The target is the bacterial protein phosphatase CheZ: MAEIKSTLEMVMERAARMSAEVPEVNADQAAEEQGMKLAALFLNGKEDNLITLLNAQPSEDQVAIRNGMVKTLLRNVTLPRDNEISEVCQLSLNTIVELSGNGSEVTAICSELAQILEQYNQHKEQVREQLDGAIRNQLKQALHQQGQSVDDEMLNPAMHPQYQEEWSKVSADLNEQYSEAINQRKEAISMRISG

The starting binder is a nanobody, numbered sequentially rather than by an antibody scheme: EVQLVESGGGLVKPGGSLRLSCAASGFTYSIFPMAWFRQAPGKEREFVSAIDPPGSTYYVDSVKGRFTISRDNAKNSLYLQMNSLRAEDTAVYYCAAFLYRIGGRFSEGYWGQGTLVTVSS

Predicted structure:
Amino acid sequence: MAEIKSTLEMVMERAARMSAEVPEVNADQAAEEQGMKLAALFLNGKEDNLITLLNAQPSEDQVAIRNGMVKTLLRNVTLPRDNEISEVCQLSLNTIVELSGNGSEVTAICSELAQILEQYNQHKEQVREQLDGAIRNQLKQALHQQGQSVDDEMLNPAMHPQYQEEWSKVSADLNEQYSEAINQRKEAISMRISG
Amino acid sequence: EVQLVESGGGLVKPGGSLRLSCAASGFTYSIFPMAWFRQAPGKEREFVSAIDPPGSTYYVDSVKGRFTISRDNAKNSLYLQMNSLRAEDTAVYYCAAFLYRIGGRFSEGYWGQGTLVTVSS
Repeated sequence: MAEIKSTLEMVMERAARMSAEVPEVNADQAAEEQGMKLAALFLNGKEDNLITLLNAQPSEDQVAIRNGMVKTLLRNVTLPRDNEISEVCQLSLNTIVELSGNGSEVTAICSELAQILEQYNQHKEQVREQLDGAIRNQLKQALHQQGQSVDDEMLNPAMHPQYQEEWSKVSADLNEQYSEAINQRKEAISMRISG
Repeated sequence: EVQLVESGGGLVKPGGSLRLSCAASGFTYSIFPMAWFRQAPGKEREFVSAIDPPGSTYYVDSVKGRFTISRDNAKNSLYLQMNSLRAEDTAVYYCAAFLYRIGGRFSEGYWGQGTLVTVSS
């Protein structure tokens, strides 16, 4: 009997391989979800030490659990809303480094992320100051052509429709560019930790 | 501390070529609109070329087809390849990084010290 496989046998072997992978993927999904939950609890102050929690997990699950932890921590690395990098964001960056075993590449990328977030705050503030100044100058020139003179304090560029329009355009561009730079680093971290 | 340092200027004959470089540090280079400006003696500083973060490029008409702007985000460097140089291109060339660019309008920004390009027989 020749050992040439029939089309049916090849289909059945492919299906069997797919079935074996599916159960393993589901088990990894459950472990990954556990990691995400533990990291969320840690960030909410419900758990004190994420490394200790990871090491207490079954050894066969620790890689998937760590991946889930990193996924949740990375979700908390976001553009600052109030011109300050949040405590949760900084804690997330520090914990990612610890979960990597203080790996030199991950540490460098997390340091770069912190620099990008700080630059975003500075960049946004400088843009606001320049747009405010530009609108004030336009208003002063228009009033001067009408024979009026007003102090800078009497002008409110933020209430001017042109300020709102320009701020919206620049802010959207900043958020898009900074988000892309951040996402590139997050992907690099994910690849290095999972891989 | 934001720093922009130009290099590659010099003396060149009409029809010649030069490549200018600008090394950037102290900021997240890839996010800033970048540009080259130039100032000839006794004249106002004028726009030469710009490149936006997505990679779109812009040129003043007088240099279109002769100059090529490019950026290397891995090296935090901006370049200007200048071909078919003319006497009119003689100027101090400045690298600039802008806080934003809306349409054709530039914000104020950060400037380098400049590099001299002289095109002479």

The site is mostly helical. At the outset, the binder's CDR1 rests against target H123, Q177 and Y178, with CDR2 also touching Q177, while CDR3 reaches from the target's H123–L131 stretch to E166 and V170. Every structure and effect on binding here is a model's prediction, presumably a reasonable guess, but never a measurement.

## Step 1: Positions 103 and 110

What do the binder swaps G103→Y and Y110→Q do?

Predicted affinity decreases, so the starting design remains the current lead. Y110 had a hydrogen bond to target Q126, while G103 had no stable partner. The variant cannot be placed reliably, leaving the blame unassigned.

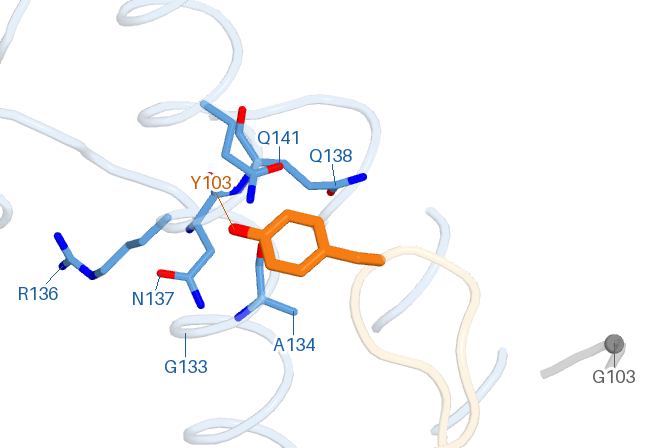
G103→Y overlaid on the earlier pose near target A134, N137 and Q138, with the old side chain gray, the new one orange and target residues blue. These views use one predicted model apiece and draw its polar contacts as dashes; a bond that most other predictions lack is treated as absent in the text.

## Step 2: Positions 100 and 108

How does Y100→S fare together with E108→Y?

The calculation favors the pair, and both swaps carry forward. Serine keeps tyrosine's contact with target V127, gives up L131 and V170, and hydrogen-bonds to Q130, which position 108 releases. The binder shifts, its R101 forming a salt bridge with target D173 and its I31 a backbone hydrogen bond with Q177. Less bulk at 100 may allow better seating, though neither swap is tested alone.

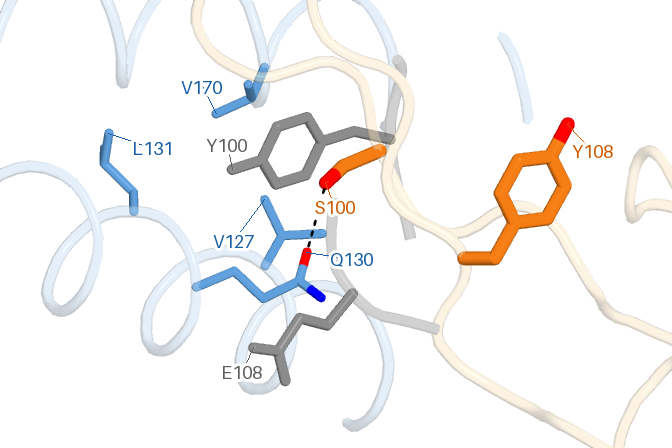
Y100→S and E108→Y with target V127, Q130, L131 and V170.

## Step 3: Positions 30 and 31

What follows from S30→E and I31→L in CDR1?

These swaps are expected to hurt and are dropped. Glutamate turns a hydrogen bond with target R185 into a salt bridge, but leucine loses isoleucine's contact with A181. The binder's S100 and R101 also lose their polar links, and the new charge pair apparently cannot compensate.

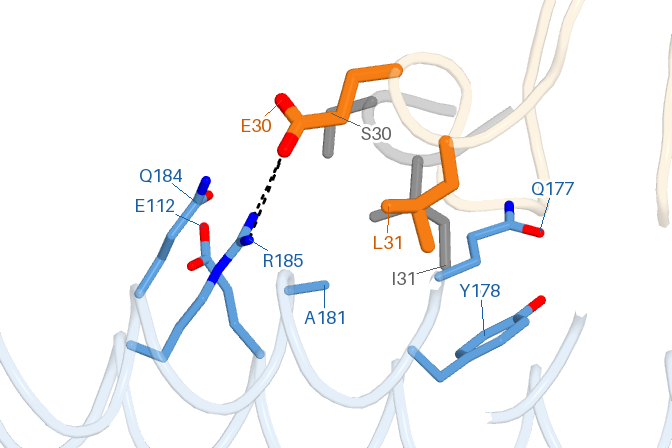
S30→E and I31→L with target Y178, A181 and R185.

## Step 4: Positions 100 and 101

How does the design respond to S100→G and R101→I?

Predicted affinity is essentially unchanged, and the current lead stays. Glycine lets go of target V127 and Q130, and isoleucine cannot keep the salt bridge to D173. Binder I102 gains contact with target V127 and V170, perhaps offsetting those losses.

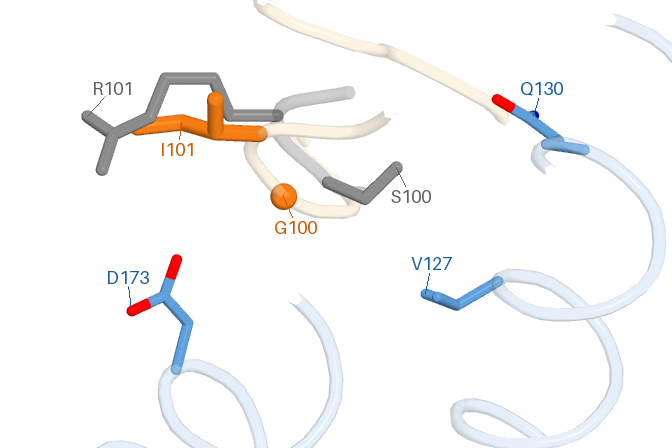
S100→G and R101→I with target V127, Q130 and D173.

## Step 5: Positions 30 and 102

What happens with S30→D and I102→H?

The calculation strongly disfavors them. Aspartate pairs with target R185 but sits near the like charge of E112. Histidine trades isoleucine's packing against target Q130 and L131 for a hydrogen bond to D173, and the binder moves, losing backbone bonds to H123 and Q177. Repulsion and lost packing may both contribute.

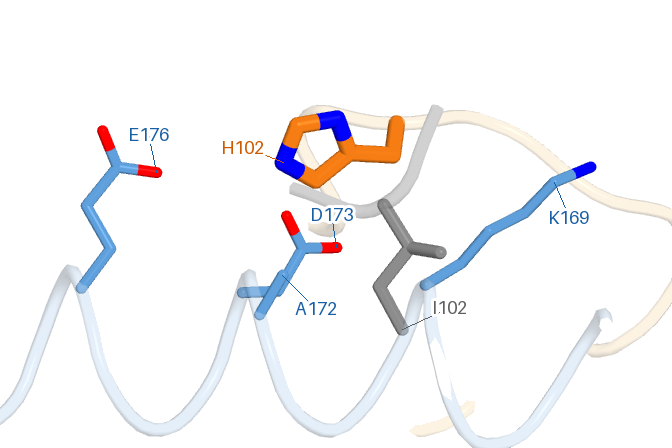
I102→H near target K169 and D173, with the old binder overlaid on the new pose.

## Step 6: Positions 27 and 32

Do F27→L and F32→Y help or hurt?

They are expected to hurt badly. Position 27 only grazes target Q119 either way. Y32 keeps phenylalanine's packing and adds hydrogen bonds to target Q119, H123 and Y178, while binder S100 and R101 lose their polar links. The contacts do not readily explain so large a drop.

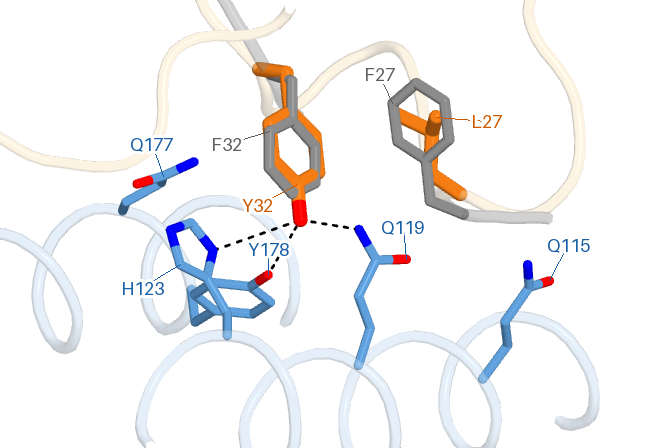
F27→L and F32→Y with target Q119, H123 and Y178.

## Step 7: Positions 31 and 102

What is the effect of I31→S with I102→W?

Predicted affinity falls sharply, and no dependable pose emerges. I31 lay against target Y178 and A181, and I102 against Q130 and L131. Serine may be too small and polar for the first patch, or tryptophan too large for the second.

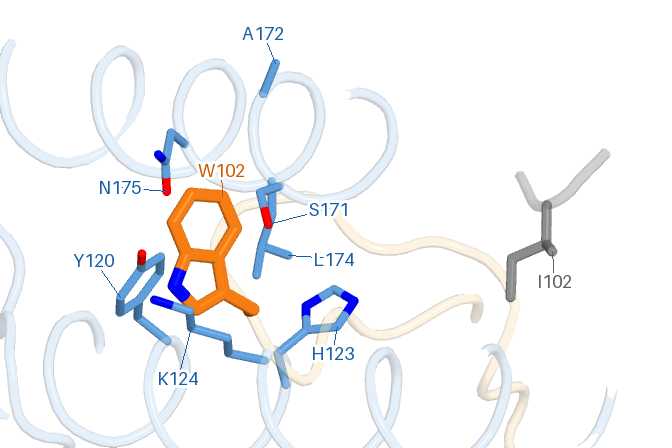
I102→W overlaid on the earlier pose, with target Y120, H123 and L174.

## Step 8: Positions 32 and 99

How do F32→L and L99→V compare with the current lead?

They are disfavored by the calculation. Position 32 exchanges target Q119 for Y178. Valine keeps the backbone bond to target H123 but packs against V127 instead of that histidine. Binder R101 and Y110 lose their links to D173 and Q126, which may outweigh new contacts near the binder's N-terminus.

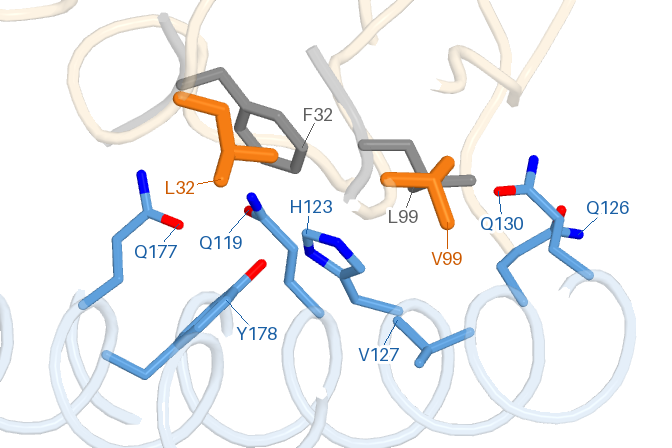
F32→L and L99→V with target Q119, H123, V127 and Y178.

## Step 9: Positions 32 and 99

What if the swaps are F32→Y and L99→N?

Predicted affinity decreases steeply, and the binder's placement becomes uncertain. Polar asparagine may poorly replace leucine's packing along target H123, Q126 and Q130. However, F32→Y also features in the loss at step 6, so either could be responsible.

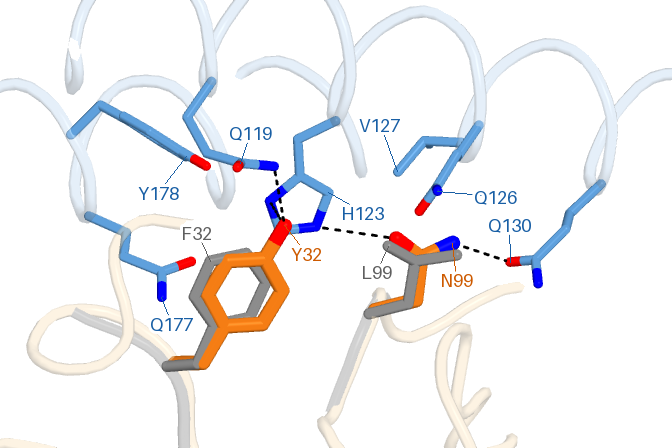
F32→Y and L99→N with target Q119, H123, Q126 and Q130.

## Step 10: Positions 31 and 107

Where do I31→R and S107→T take the design?

The calculation heavily disfavors this variant and cannot settle its pose. Arginine puts a long, charged chain where isoleucine met target Y178 and A181, near the positive R185. That is a plausible cause, although threonine might also disturb S107's hydrogen bond to target Q130.

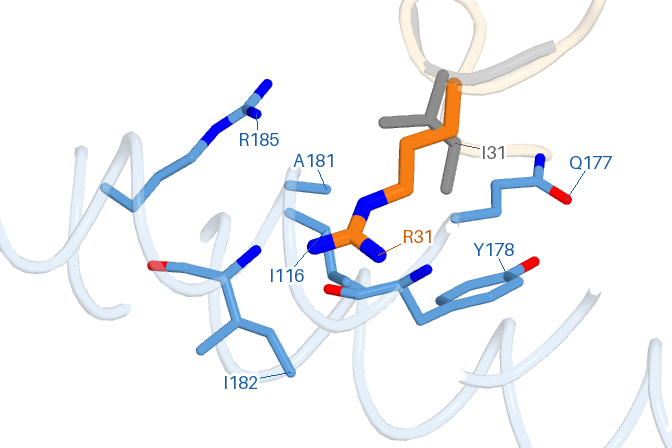
I31→R overlaid on the earlier pose, with target Y178, A181 and R185.

## Step 11: Positions 99 and 102

What comes of L99→S and I102→S?

The pair is expected to hurt severely, and it yields no trustworthy pose. The original side chains covered target H123, Q126, Q130 and L131. Serines probably offer too little nonpolar surface to hold that stretch.

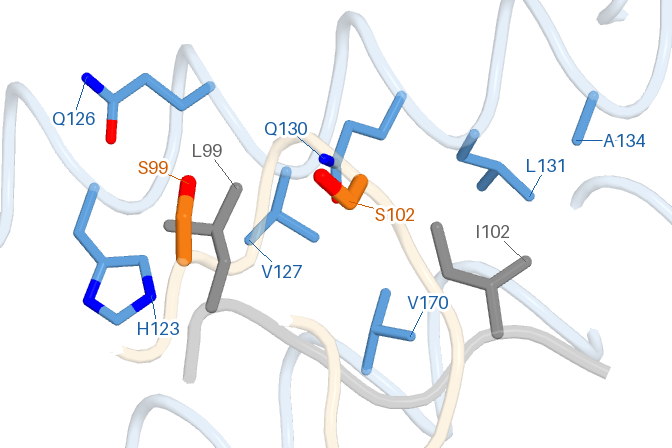
L99→S and I102→S overlaid on the earlier pose, with target H123, Q126, Q130 and L131.

## Step 12: Positions 32 and 103

How does F32→I combine with G103→Y?

Predicted affinity increases, and this becomes the current lead. Where glycine only brushed target E166, tyrosine lies against L131, I135 and E166, with a backbone hydrogen bond to the last. I32 touches target Q119 and H123 more lightly than phenylalanine did. The new ring looks like the source of the gain, but step 1 includes it too and loses, so context seems to matter.

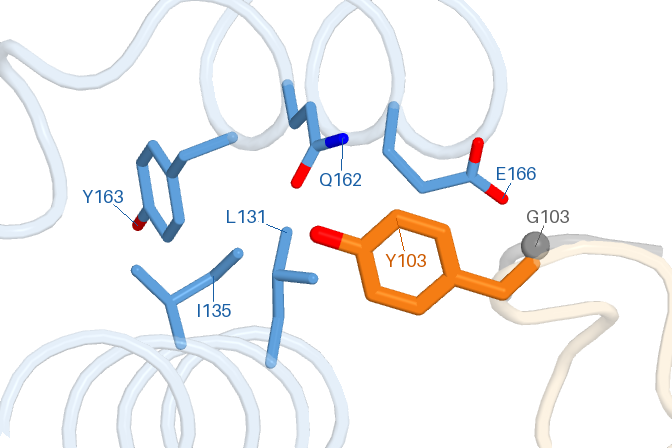
G103→Y with target L131, I135 and E166.

## Step 13: Positions 32 and 103

What results from I32→S and Y103→G?

The calculation strongly disfavors the change. Glycine surrenders the packing against target L131, I135 and E166, while position 32 remains marginally engaged. Hydrogen bonds regained by binder S30 and S100 do not rescue it. This supports a role for Y103 without isolating it.

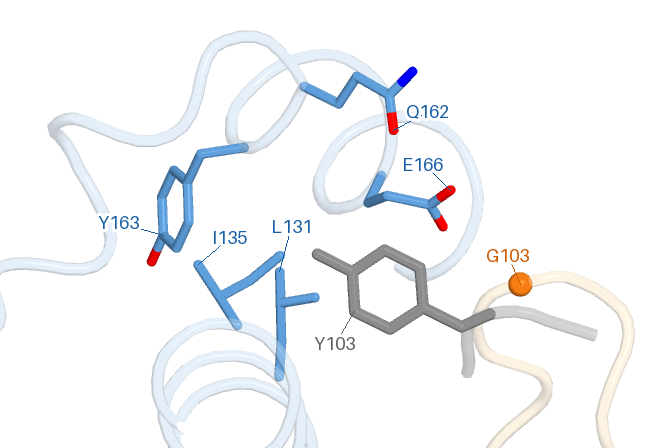
Y103→G with target L131, I135 and E166.

## Step 14: Positions 28 and 58

What do T28→N and Y58→D bring?

They are expected to help, and both are kept. Asparagine preserves threonine's contact with target I116 and backbone bond to Q119, and adds a hydrogen bond to E112. Binder S30 regains its bond to target R185. Position 58 in CDR2 has no lasting contact before or after, so the amide's extra reach is the likelier explanation.

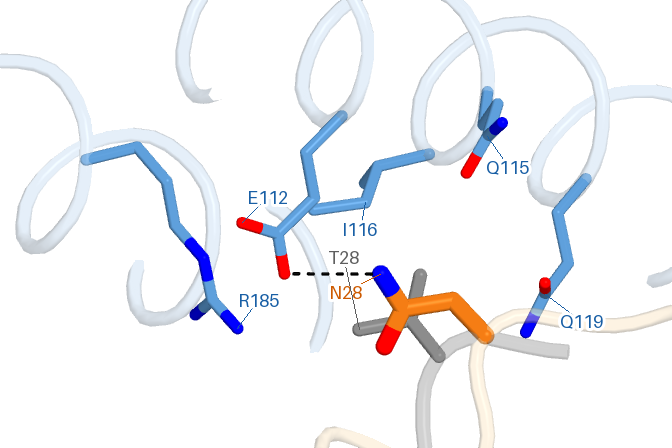
T28→N with target E112, I116, Q119 and R185.

## Step 15: Positions 102 and 108

How does I102→H fare alongside Y108→T?

Predicted affinity drops greatly. Histidine again leaves target Q130 and L131 for D173, while threonine exchanges a backbone bond to Q130 for contact with V127 and L131. The binder shifts, and CDR1 loses links to I116, Q177 and R185. The echo of step 5 casts suspicion on histidine.

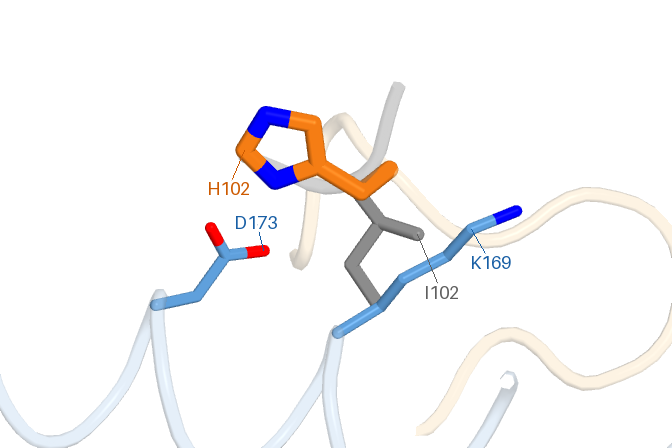
I102→H near target K169 and D173, with the old binder overlaid on the new pose.

## Step 16: Positions 99 and 110

What about L99→V with Y110→V?

The calculation disfavors them by a wide margin. Position 99 loses its hold on the target, including the backbone bond to H123. V110 touches target H123 and Q126 but lacks tyrosine's hydrogen bond. The pose changes, breaking contacts at binder N28 and S30, perhaps because shorter side chains cannot support the old arrangement.

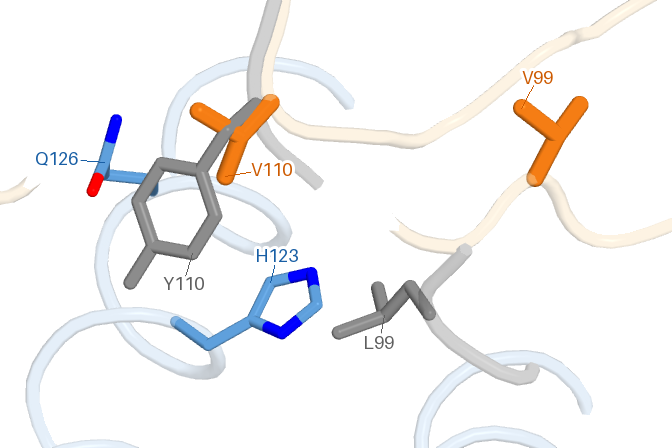
L99→V and Y110→V near target H123 and Q126, with the old binder overlaid on the new pose.

## Step 17: Positions 28 and 102

Which way do N28→H and I102→V move the prediction?

Predicted affinity decreases. Histidine hydrogen-bonds to target Q115 in place of E112. Valine, a carbon smaller than isoleucine, no longer reaches target L131, and binder Y103 loses that contact too. Poorer coverage of this leucine may account for the decline.

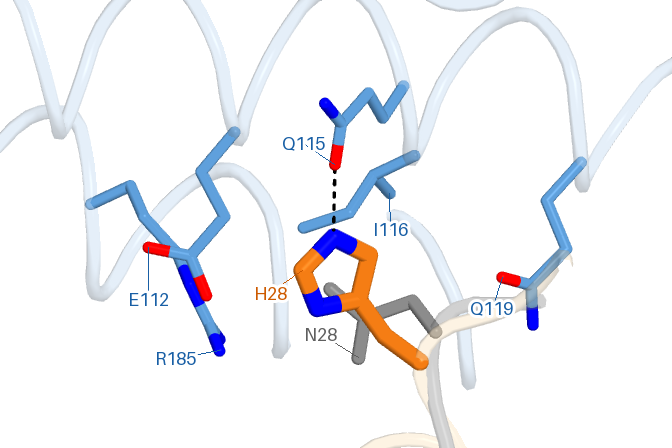
N28→H with target E112, Q115, I116 and Q119.

## Step 18: Positions 32 and 110

What should we expect from I32→V and Y110→D?

They are expected to hurt a great deal. Position 32 makes only glancing contact either way, but aspartate loses tyrosine's packing and hydrogen bond with target Q126. Binder L99 also loses its backbone bond to H123, suggesting that Y110 helps brace CDR3.

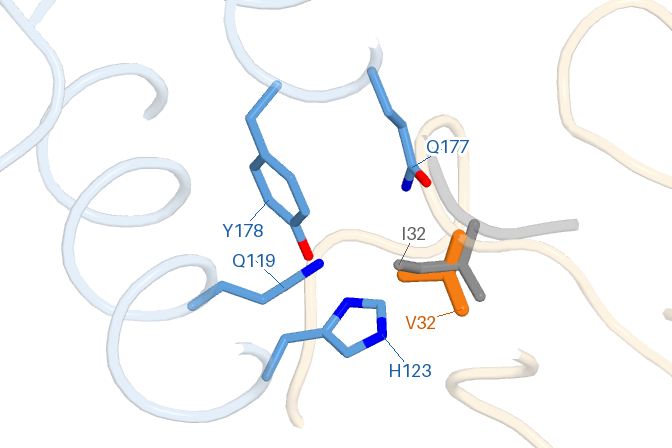
I32→V with target Q119, H123, Q177 and Y178.

## What CheZ wants from a binder

The best design comes from step 14 and carries T28→N, F32→I, Y58→D, Y100→S, G103→Y and E108→Y: EVQLVESGGGLVKPGGSLRLSCAASGFNYSIIPMAWFRQAPGKEREFVSAIDPPGSTDYVDSVKGRFTISRDNAKNSLYLQMNSLRAEDTAVYYCAAFLSRIYGRFSYGYWGQGTLVTVSS

Its interface is confidently modelled, and its predicted affinity is far above the starting design's.

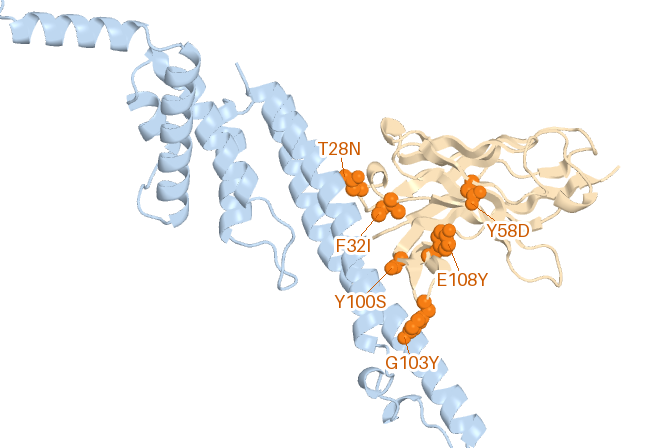
The final complex, with the target pale blue, the binder pale orange and side chains that differ from the start as orange spheres.

The predictions favor a nonpolar core in CDR3: leucine at 99 along target H123 to Q130, isoleucine at 102 against L131, and tyrosine at 103 over L131, I135 and E166. A small residue suits 100. Around this core, binder Y110 hydrogen-bonds to target Q126, while S107 and Y108 bond to Q130.

In CDR1, they favor isoleucine at 31 against target I116, Y178 and A181, with neutral polar residues nearby: asparagine at 28 for E112 and serine at 30 for R185. Position 32 can get by with isoleucine's light contact.

They disfavor variants that shorten 99, place polar or bulky residues at 102, replace I31 or Y110, or put an acid at 30 or tyrosine at 32. Because the swaps come in pairs, these preferences are inferences, but an added hydrogen bond or salt bridge alone is a poor guide to predicted affinity.